The target is a NUDIX domain-containing protein from bacteria, and the binder is a nanobody.

Target sequence: MEKKLIDVYPYRINGKNVEFLILKRSSQKIYANQWRMIGGKVEEGETFWQAALRELKEEISEKPSGFWTVPSVNSFYEHKTDTIHQIPAFAAKIEWTDERIKLDDEHSGYLWVKADQINEYIHWPEQKRLIRLINDILINQQILPEWIIDLK

Starting nanobody, numbered sequentially along the chain: QVQLVESGGGLVQAGGSLRLSCTASGRLVSSVDVAWFRQAPGKERDRVSAISNTGRTTWYHDSVKGRFTISRDNAKNTVYLQMNSLKPEDTAVYYCAADYGILSDDSDKYRYWGQGTQVTVSS

The predicted pose of the binder on its target:
């Protein structure tokens, strides 16, 4: 049985300042004290993008002000299961505020980091590539209407 | 395609008030951030104020803080710029501009523009 997964890349932006949200796993949970992006499994009856919104709300209690499909996927081969994983990626704009992020109990902390600081925290090459792609789209390119998921 | 229509410009004495409106129509209008830019004769086009698509994030140029207020009514797809305590240096053509998911001070980042409305403040 092949599991369907999603990743969510929350970001905030103010002028030329773009930051990505990373979460620290709780010390009492699997993968303790590791930094990660938001992600999870697609539940029965959900589309990929519906799962992404659910995971965002569950993990940080936030509703995005902008939500779009990243025009690339996180792909890798897992030899133990002879499986090619293709994990859709979603970018979620979070309003830039000084208010604290409310985390679920699976996470003990968070940071807002710039794309050039991501190597200190995220070691998975595909996630780093996707963060840099999102950053480039936001700073140097444009979000295409075809990528936007209308939440209204 | 987003279409923007400005209204509310005109001639006013220094110290007076005007309210500009920018009404959006078309596709994905609930997803756009909106900014007001102004351009005085012989000057560069500068961002005056901006508001996120939800209305929760706003920005003001230092020269207008405390005098101008940006707001939006998403039921009417309309953004307002209330301009109080107007000064002769506020005289300019005012443009509303919109794009998805960026609140940029760079005019090149905005794909959708209104045609502009003249504001003239006499001394």
């Amino acid at each position: 049985m092949e599991k369907k997964l999603i990743d969510v890349y929350p970001y905030r932006i103010n002028g030329k300042n773009v930051e990505f949200l990373i979460l620290k796993r709780s010390s009492q949970k699997i993968y303790a004290n590791q930094w990660r992006m938001i992600g999870g499994k697609v539940e029965e009856g959900e589309t990929f993008w519906q799962a992404a919104l659910r995971e965002l709300k569950e993990e940080i209690s936030e509703k995005p002000s902008g939500f779009w499909t990243v025009p690339s996927v996180n792909s890798f081969y897992e030899h133990k299961t002879d499986t090619i994983h293709q994990i859709p990626a979603f970018a979620a704009k979070i309003e830039w505020t000084d208010e604290r992020i409310k985390l679920d109990d699976e996470h003990s902390g968070y940071l807002w980091v710039k794309a050039d600081q991501i190597n200190e925290y995220i070691h998975w090459p595909e996630q780093k590539r996707l963060i840099r792609l999102i950053n480039d789209i936001l700073i140097n390119q444009q979000i295409l209407p075809e990528w936007i998921i209308d939440l209204k | 395609q987003v279409q923007l229509v400005e209204s509310g410009g005109g001639l006013v004495q220094a110290g007076g008030s005007l309210r500009l409106s920018c009404t959006a129509s078309g596709r994905l209008v609930s997803s756009v951030d909106v900014a007001w830019f102004r351009q005085a004769p012989g000057k560069e086009r500068d961002r005056v104020s901006a508001i996120s698509n939800t209305g929760r994030t706003t920005w003001y140029h230092d020269s207008v803080k405390g005098r101008f207020t940006i707001s939006r009514d998403n039921a009417k797809n309309t953004v307002y710029l209330q301009m109080n305590s107007l000064k002769p240096e506020d005289t300019a053509v005012y443009y509303c501009a919109a794009d998805y998911g960026i609140l940029s001070d760079d005019s090149d980042k905005y794909r959708y523009w209104g045609q502009g409305t003249q504001v003239t403040v006499s001394s």

Nothing described here was made or tested in a laboratory: the structures are computed, and every statement about binding is a prediction.

## Candidate 1: CDR2 and CDR3

The first candidate carried Thr57→Ile/Asp99→Asn/Lys109→Arg, and the prediction for it was that it bound the target far worse than the incumbent, here the starting design. In CDR2, Thr57 had hydrogen-bonded to target Glu95; Ile57 only grazed Glu95 and Trp96. In CDR3, the side chain of Lys109 had bonded to the backbone of target Ile139, whereas Arg109 bonded to the backbone of Asn140 and packed against Asn140 and Gln141. Residue 99 made only slight contact either way, and the binder's Arg111 lost its packing on target Gln142. A likely contributor was isoleucine's inability to replace threonine's polar contact with an acidic residue, but the three substitutions were not separated. The starting design remained the incumbent.

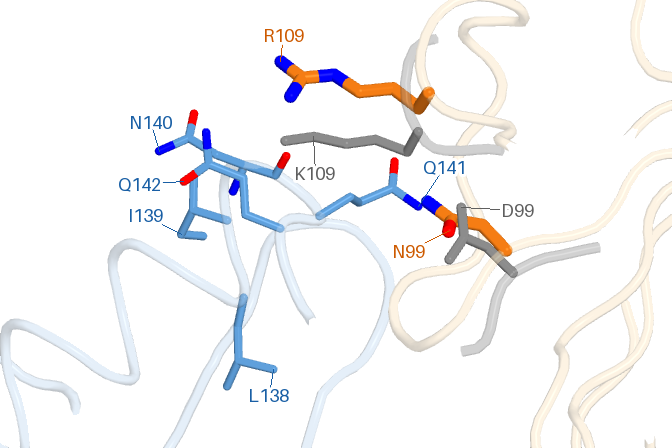
Close-up of Lys109→Arg and Asp99→Asn, with the old side chains in gray, the new ones in orange and target residues Leu138, Ile139, Asn140, Gln141 and Gln142 in blue. Dashes in these pictures mark polar contacts in a single prediction; the text goes by what most predictions agree on, which may be fewer bonds.

## Candidate 2: CDR2 and CDR3

The Asn53→Arg/Arg56→Asn/Asp105→Gly mutant was expected to bind the target far less avidly than the incumbent. In the incumbent, the side chain of CDR2 residue Asn53 bonded to the backbone of target Ser65, its neighbor Arg56 packed on target Glu95, and CDR3 residue Asp105 lay loosely near target Lys16. The model could not place the variant reliably on the target, so no new contacts can be described. Two of the changes removed a charge that had faced its opposite on the target, which may have hurt, though their separate effects are unknown. The starting design stayed in place.

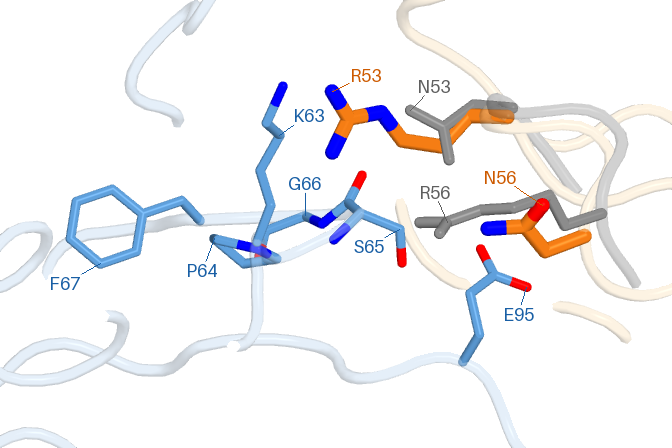
Close-up of Asn53→Arg and Arg56→Asn, with the variant laid onto the earlier design's pose, near target residues Lys63, Pro64, Ser65, Gly66, Phe67 and Glu95.

## Candidate 3: CDR1

Against the incumbent, the Ser31→Tyr variant won on predicted affinity, by a plain margin. Ser31, in CDR1, had made only slight contact with target Ile148. Tyr31 packed on Ile148 and Asp150, and its side chain hydrogen-bonded to Asp150 and to the backbone of Leu151. Elsewhere, the binder's Thr54 also came to pack on target Glu95. The probable reason is that tyrosine combines a broad aromatic ring with a polar hydroxyl, suiting a patch that offers both a greasy residue and an acidic one. Ser31→Tyr was carried forward in the new incumbent.

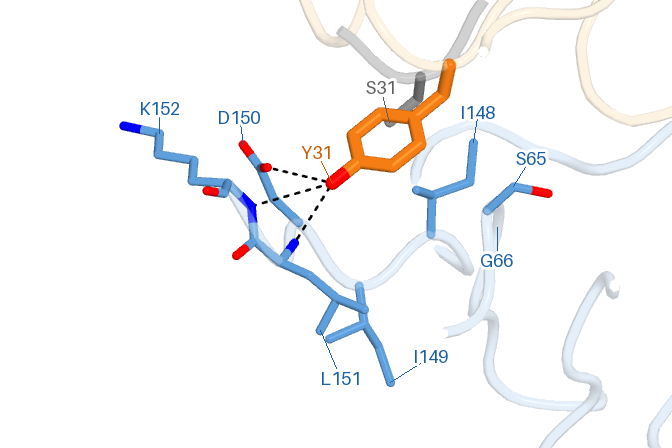
Close-up of Ser31→Tyr beside target residues Ser65, Gly66, Ile148, Ile149, Asp150, Leu151 and Lys152.

## Candidate 4: CDR2 and CDR3

What Thr54→Leu/Gly101→Phe/Leu103→Pro did, by prediction, was improve binding plainly over the incumbent. In CDR2, Leu54 kept the packing on target Ser65 and Glu95, and a backbone hydrogen bond to Glu95 replaced the one from threonine's side chain. In CDR3, Gly101 had only brushed the target, while Phe101 packed on Gly66, Trp68, Lys93, Ile143 and Ile148. Pro103 packed on Ile13, Val18, Leu138 and Ile139, where Leu103 had touched little. The binder's Asn53 gained a hydrogen bond to Lys93 and its Asp105 packed on Lys16, although Ile102 lost its packing on Ile13. The added nonpolar contact in CDR3 probably helped, but the gain belongs to the set. All three substitutions entered the new incumbent.

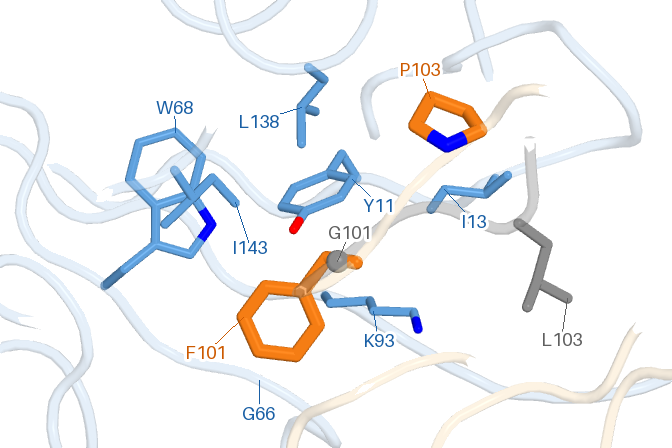
Close-up of Gly101→Phe and Leu103→Pro beside target residues Tyr11, Ile13, Gly66, Trp68, Lys93, Leu138 and Ile143.

## Candidate 5: CDR1

For the Arg27→Phe variant, tested alone, the prediction was that it bound the target far worse than the incumbent. Arg27, in CDR1, had only light contact with target Pro145 and Glu146, and Phe27 had no lasting contact at all. The larger visible change was next door: the binder's Leu28 lost its packing on Pro145, Ile148 and Asp150. Arg56 did pack on Glu95. Losing a positive charge near Glu146 may have mattered, but the modest direct contacts of Arg27 do not fully account for so large a drop. The incumbent was unchanged.

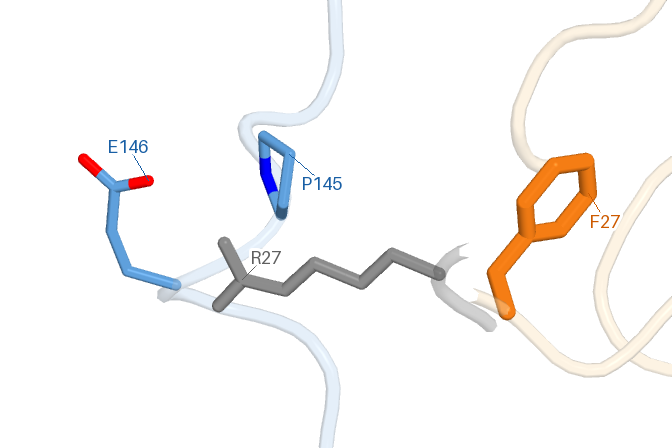
Close-up of Arg27→Phe beside target residues Pro145 and Glu146.

## Candidate 6: CDR1

The Tyr31→Pro mutant was expected to bind the target less avidly than the incumbent. The tyrosine carried forward from candidate 3 had packed on Ile148 and Asp150 and hydrogen-bonded to Asp150 and the backbone of Leu151; Pro31 kept none of this. Leu28 again lost its packing on Pro145, Ile148 and Asp150. New contacts from the binder's Val29 to Ile148, and from Arg56 and Thr57 to Glu95, did not make up the difference. With a single substitution, the loss can be assigned to this position, probably because proline has neither an aromatic ring nor a hydroxyl. Tyr31 was retained.

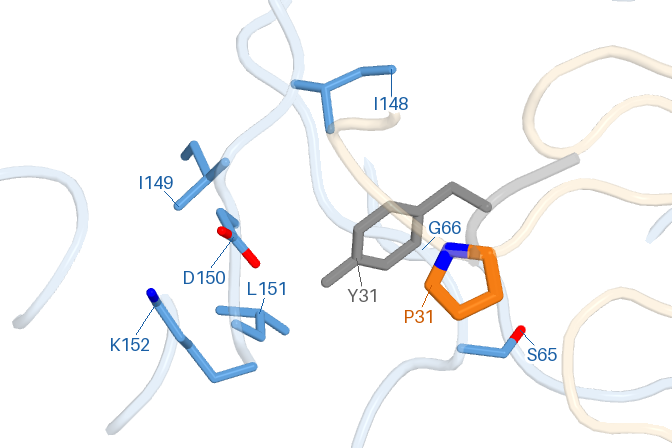
Close-up of Tyr31→Pro beside target residues Ser65, Gly66, Ile148, Ile149, Asp150, Leu151 and Lys152.

## Candidate 7: CDR3

Against the incumbent, the Asp105→Asn variant roughly tied on predicted affinity. Asp105, in CDR3, had packed on target Lys16 and formed a salt bridge with it. Asparagine, which is similar in size but uncharged, held no steady contact there. Meanwhile, the binder's Arg56 gained packing on Glu95, which may have offset part of the loss. The result suggests that this salt bridge contributed little to the predicted binding of that design. Without an improvement, the substitution was not carried forward, and Asp105 stayed.

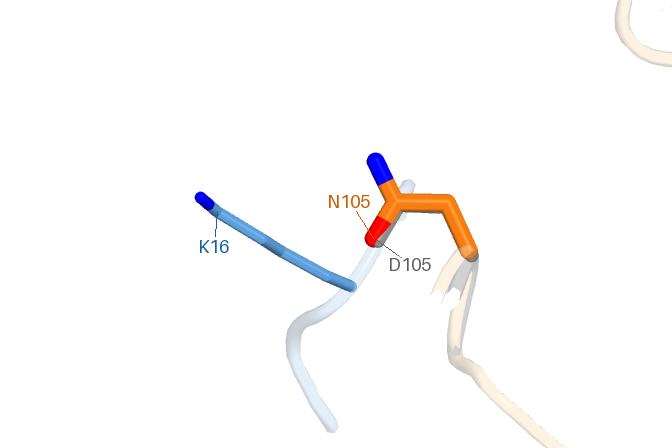
Close-up of Asp105→Asn beside target residue Lys16.

## Candidate 8: CDR2 and CDR3

What Asn53→Ser/Pro103→Leu/Asp105→Gly did, by prediction, was weaken binding relative to the incumbent. Asn53 had hydrogen-bonded to the backbone of Ser65 and to Lys93; Ser53 made only light contact with Ser65 and Glu95. Pro103 had packed on Ile13, Val18, Leu138 and Ile139, but Leu103 barely reached Ile13. Gly105 lost the contact with Lys16. Arg56 gained packing and a backbone hydrogen bond to Glu95. The shorter serine probably reached its partners less well, though the loss of nonpolar contact at 103 could equally have contributed. The incumbent stood.

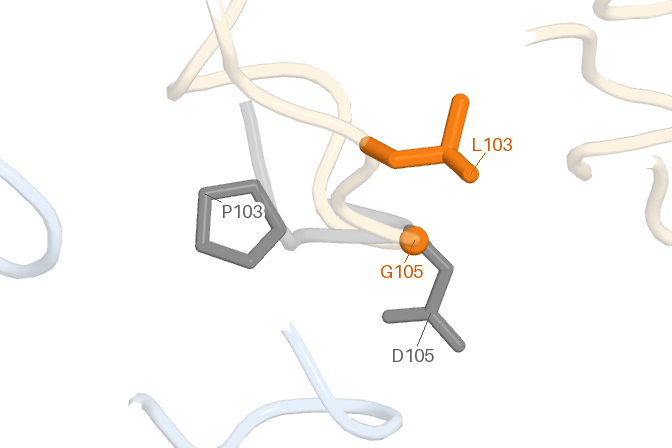
Close-up of Pro103→Leu and Asp105→Gly, with the old binder laid onto the new pose.

## Candidate 9: CDR1, CDR2 and CDR3

For the Tyr31→Leu/Thr57→Ile/Arg111→Lys variant, the prediction was that it bound the target far worse than the incumbent. Leu31 only skimmed Ser65 and Ile148, losing the tyrosine's contacts with Asp150 and Leu151. Ile57 gained packing on Glu95, and so did Arg56. In CDR3, Arg111 had packed on Gln142 and bonded through its side chain to the backbone of Ile143; Lys111 kept only the packing. Leu28 also lost its contact with Pro145. Leucine is nonpolar but has no hydroxyl, a plausible part of the loss, alongside the lost hydrogen bond at 111. None of the three was adopted.

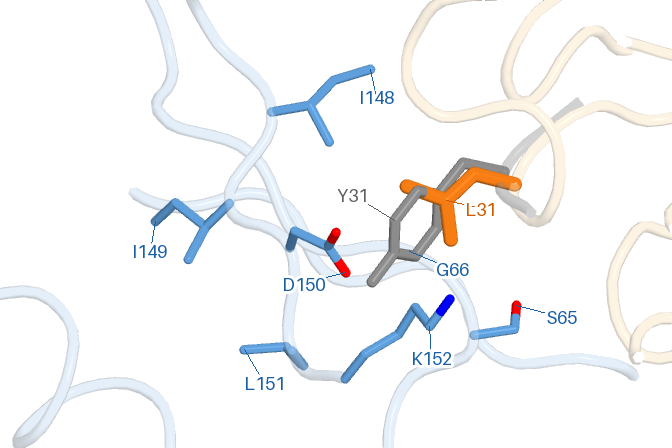
Close-up of Tyr31→Leu beside target residues Ser65, Gly66, Ile148, Ile149, Asp150, Leu151 and Lys152.

## Candidate 10: CDR2 and CDR3

The Asn53→Ser/Leu54→Ser/Arg111→Gln mutant was expected to bind the target less avidly than the incumbent. Ser53 lost the hydrogen bonds to the Ser65 backbone and Lys93. Ser54 formed a side-chain hydrogen bond to Glu95 but gave up leucine's packing on Ser65 and Glu95. Gln111 hardly met Gln142 and lost the bond to the Ile143 backbone. Pro103 also lost contact with Val18, while Arg56 and Thr57 gained contacts with Glu95. Smaller side chains at all three positions probably meant less contact overall, with no way to apportion the loss. The incumbent was kept.

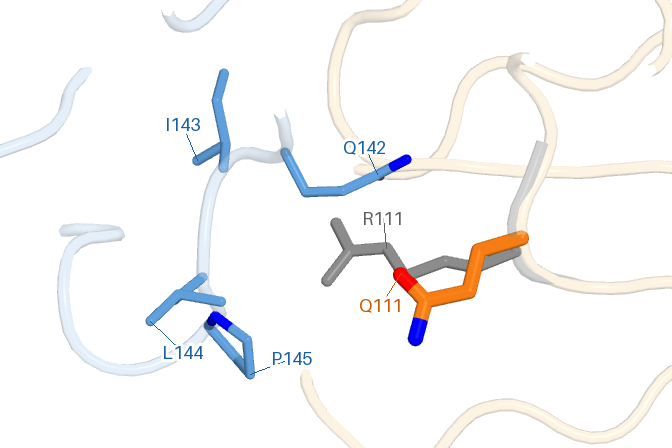
Close-up of Arg111→Gln beside target residues Gln142, Ile143, Leu144 and Pro145.

## Candidate 11: CDR1, CDR2 and CDR3

Against the incumbent, the Tyr31→Lys/Ser52→Thr/Tyr100→Phe variant lost heavily on predicted affinity. Lys31 made a salt bridge with Asp150 and kept the bond to the Leu151 backbone, but no longer packed on Ile148. In CDR2, Thr52 preserved serine's hydrogen bond to and packing on Glu95. In CDR3, Phe100 still packed on Pro145 and Ile148, as Tyr100 had, and Arg56 gained packing on Glu95. Losing the aromatic ring at 31 may have cost something, but the contacts as a whole do not explain so large a fall. All three original residues stayed.

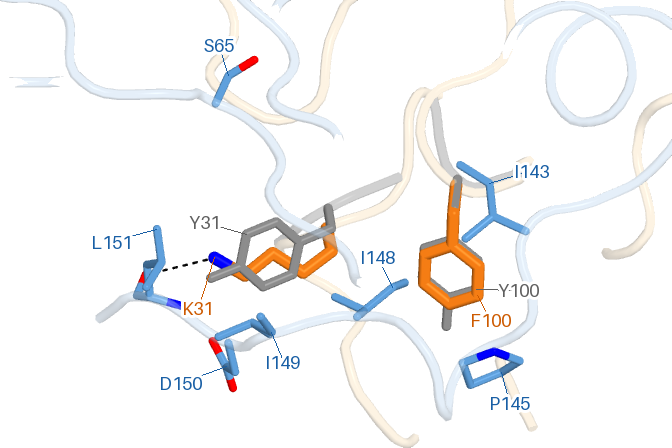
Close-up of Tyr31→Lys and Tyr100→Phe beside target residues Ser65, Ile143, Pro145, Ile148, Ile149, Asp150 and Leu151.

## Candidate 12: CDR1 and CDR3

What Leu28→Thr/Lys109→Tyr/Arg111→Ser did, by prediction, was reduce binding severely relative to the incumbent. Leu28 had packed on Pro145, Ile148 and Asp150; Lys109 had lightly touched Ile139, Asn140 and Gln142; and Arg111 had packed on Gln142 and bonded to the Ile143 backbone. The model gave no dependable placement for the variant, so its contacts cannot be compared. Swapping leucine for a smaller, more polar residue and arginine for a short one probably removed useful reach, but the shares are unknown. The incumbent was unchanged.

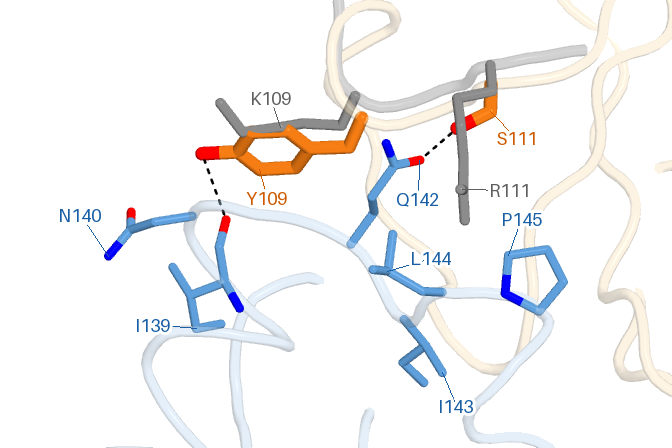
Close-up of Lys109→Tyr and Arg111→Ser beside target residues Ile139, Asn140, Gln142, Ile143, Leu144 and Pro145.

## Candidate 13: CDR1, CDR2 and CDR3

For the Arg27→Phe/Asn53→Tyr/Asp99→Glu variant, the prediction was that it bound the target far worse than the incumbent. Asn53 had bonded to the Ser65 backbone and to Lys93, while Arg27 and CDR3 residue Asp99 had made only light contacts, with Pro145 and Glu146 and with Gln142 respectively. Again the variant could not be positioned with confidence. Arg27→Phe had already been strongly unfavorable alone, so it may account for much of this result; the other two effects remain unresolved. The incumbent held.

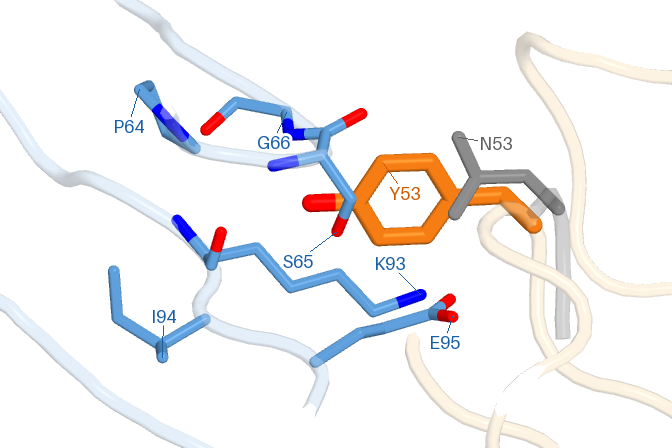
Close-up of Asn53→Tyr, with the variant laid onto the earlier design's pose, near target residues Pro64, Ser65, Gly66, Lys93, Ile94 and Glu95.

## Candidate 14: CDR2 and CDR3

The Thr57→Asn/Ile102→Phe/Asp105→Glu mutant was expected to bind the target more avidly than the incumbent, by a plain margin. Ile102 had only touched Ile13, whereas Phe102 packed on Ile13, Val18, Leu138 and Ile139. Glu105 preserved the packing and salt bridge with Lys16, and residue 57 made slight contact with Glu95 either way. Gly55 and Arg56 added backbone hydrogen bonds to Glu95, and Arg56 packed there too. Some contacts were lost: Tyr100 with Pro145, and Pro103 with Val18 and Leu138. The larger aromatic side chain at 102 probably helped by filling a nonpolar area, though the substitutions were tried together. All three joined the new incumbent.

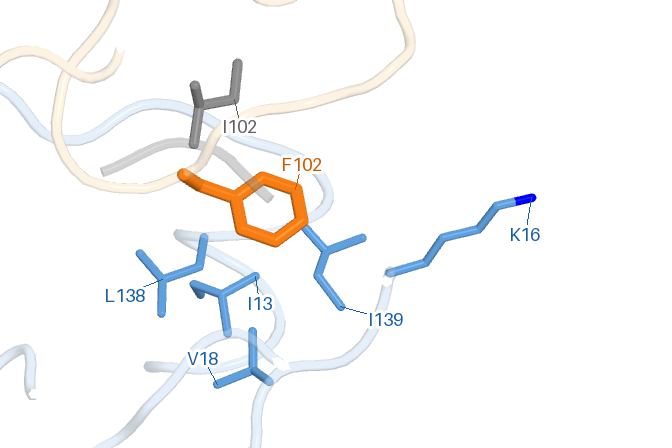
Close-up of Ile102→Phe beside target residues Ile13, Lys16, Val18, Leu138 and Ile139.

## Candidate 15: CDR1, CDR2 and CDR3

Against the incumbent, the Tyr31→Val/Ser52→Tyr/Asp99→Glu variant lost by a wide margin on predicted affinity. Tyr31 had contacted Ile148, Asp150 and the Leu151 backbone in earlier designs, and its bonds to the last two persisted in the incumbent. Ser52 had bonded to and packed on Glu95, and Asp99 had hydrogen-bonded to Gln142. No reliable pose emerged for the variant. Valine cannot supply tyrosine's hydroxyl, a probable part of the loss, but the bulkier residues at 52 and 99 may also have contributed. Nothing was carried forward.

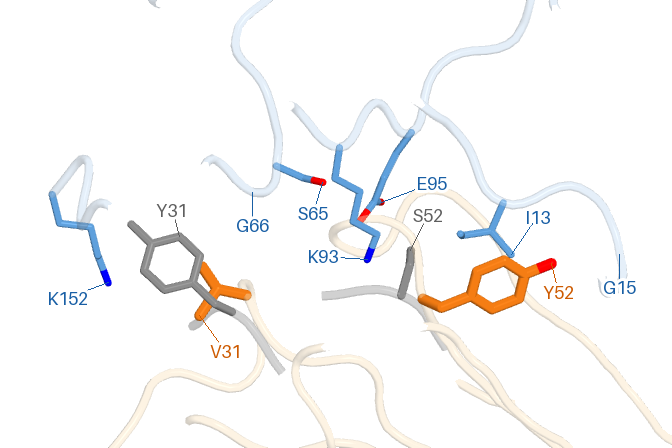
Close-up of Tyr31→Val and Ser52→Tyr, with the variant laid onto the earlier design's pose, near target residues Ile13, Gly15, Ser65, Gly66, Lys93, Glu95 and Lys152.

## Candidate 16: CDR1 and CDR2

What Leu28→Pro/Tyr31→Asn/Arg56→Gly did, by prediction, was reduce binding greatly relative to the incumbent. Pro28 lost leucine's packing on Pro145, Ile148 and Asp150; Asn31 barely met Asp150; and Gly56 kept only faint contact with Glu95 and Trp96. Ser52 and Asn53 also lost contacts with Glu95. Several gains appeared, including Asn57 packing on Trp96 and Lys109 bonding to the Leu138 backbone, and Asp33 no longer sat close to the like-charged Glu95. The loss of side-chain bulk at 31 and 56 probably outweighed these gains. The incumbent remained.

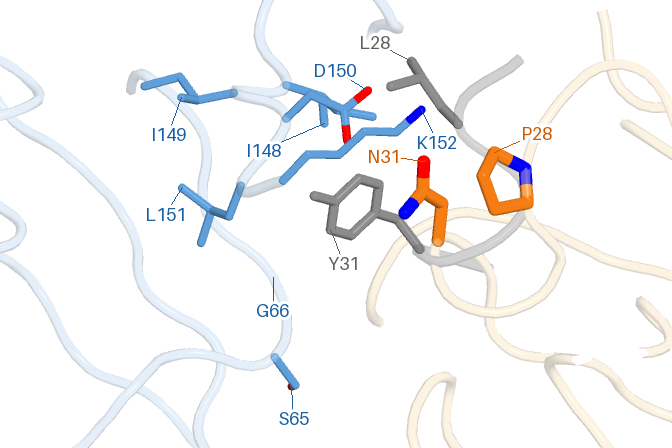
Close-up of Tyr31→Asn and Leu28→Pro beside target residues Ser65, Gly66, Ile148, Ile149, Asp150, Leu151 and Lys152.

## Candidate 17: CDR2 and CDR3

For the Ser52→Gly/Asn57→Ala/Arg111→His variant, the prediction was that it bound the target far worse than the incumbent. Gly52 lost serine's hydrogen bond to Glu95, and His111 lost both the packing on Gln142 and the bond to the Ile143 backbone. Ala57, by contrast, gained packing and a backbone hydrogen bond to Glu95. Arg27 formed a salt bridge with Glu146 and packed on Pro145, which Tyr100 also contacted. The shorter histidine probably could not replace arginine's reach, but the losses at 52 and 111 were not separated. The incumbent was retained.

## Candidate 18: CDR1, CDR2 and CDR3

The Leu28→His/Ser52→Ala/Phe101→Tyr mutant was expected to bind the target less avidly than the incumbent. His28 kept no steady contact where leucine had packed on Pro145, Ile148 and Asp150. Ala52 still packed on Glu95 but lost the hydrogen bond. Tyr101 retained all of phenylalanine's packing and added a backbone bond to Tyr11, while Tyr31 lost its bond to the Leu151 backbone. The more polar histidine probably suited the nonpolar part of this patch less well than leucine, though the combination prevents a firm assignment. No substitution was adopted.

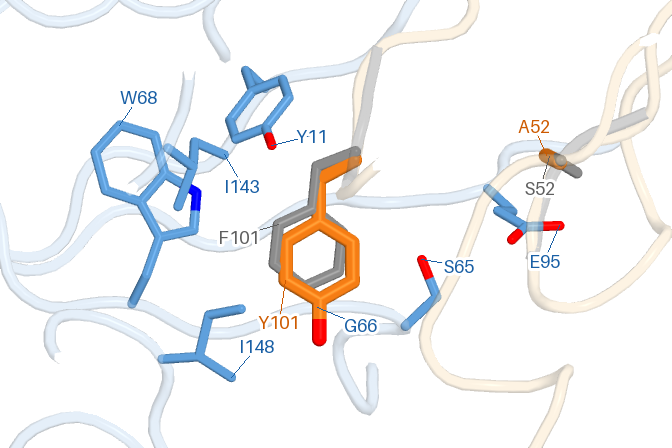
Close-up of Phe101→Tyr and Ser52→Ala beside target residues Tyr11, Ser65, Gly66, Trp68, Glu95, Ile143 and Ile148.

## Overall result

The best design overall was candidate 14, which also contained the substitutions from candidates 3 and 4. It was predicted to bind far better than the starting design, and its modelled interface was confident.

Final nanobody sequence: QVQLVESGGGLVQAGGSLRLSCTASGRLVSYVDVAWFRQAPGKERDRVSAISNLGRNTWYHDSVKGRFTISRDNAKNTVYLQMNSLKPEDTAVYYCAADYFFPSEDSDKYRYWGQGTQVTVSS

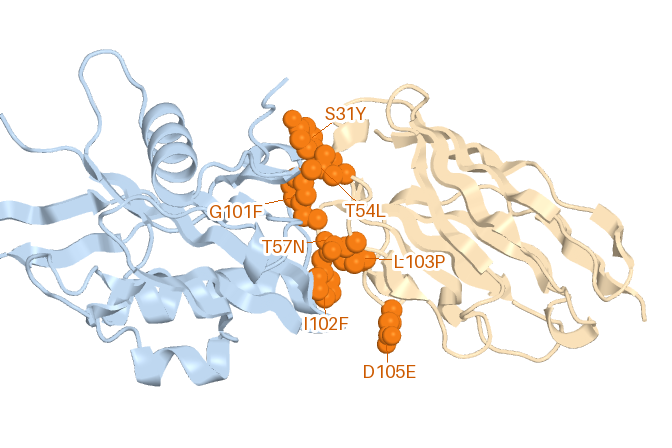
The whole final complex, with the target in pale blue, the binder in pale orange and the side chains that differ from the start shown as orange spheres.

## What this target wants from a binder

The predictions favor nonpolar, often aromatic, side chains in CDR3. Phe101 covered Trp68, Ile143 and Ile148, while Phe102 and Pro103 met the area around Ile13. These residues arrived in groups, so their individual value is unproven. Tyr101 kept the packing of Phe101, and its own effect is unresolved.

In CDR1, Tyr31 has the clearest support: it improved the prediction alone, and proline alone reversed course. Leucine, lysine, valine and asparagine also appeared only in weaker combinations. Leu28 supplied nonpolar contact with Pro145 and Ile148, and threonine, proline and histidine all accompanied losses. Arg27 is best kept, since phenylalanine alone was strongly unfavorable, even though the contacts only partly show why.

In CDR2, the predictions favor polar residues that can engage Glu95, Ser65 and Lys93. Ser52 and Asn53 did so, and every replacement tried at either position came in a losing set. Arg56 offered a positive charge near Glu95, and its replacement by asparagine or glycine also accompanied losses. Leu54 arrived in a winning set, while position 57 remains unsettled.

At the edge of CDR3, Arg111 appears valuable for its reach to Gln142 and the Ile143 backbone; lysine, glutamine, serine and histidine all coincided with weaker predictions. Asp99 and Lys109 are also safer unchanged, on thinner evidence. An acidic residue at 105 can pair with Lys16, but asparagine alone made little difference, so that salt bridge seems optional.

The main things to avoid are losing the aromatic hydroxyl at 31, placing small or polar residues at 28, and shortening 111. Because most substitutions were tested together, these remain predicted preferences, not settled rules.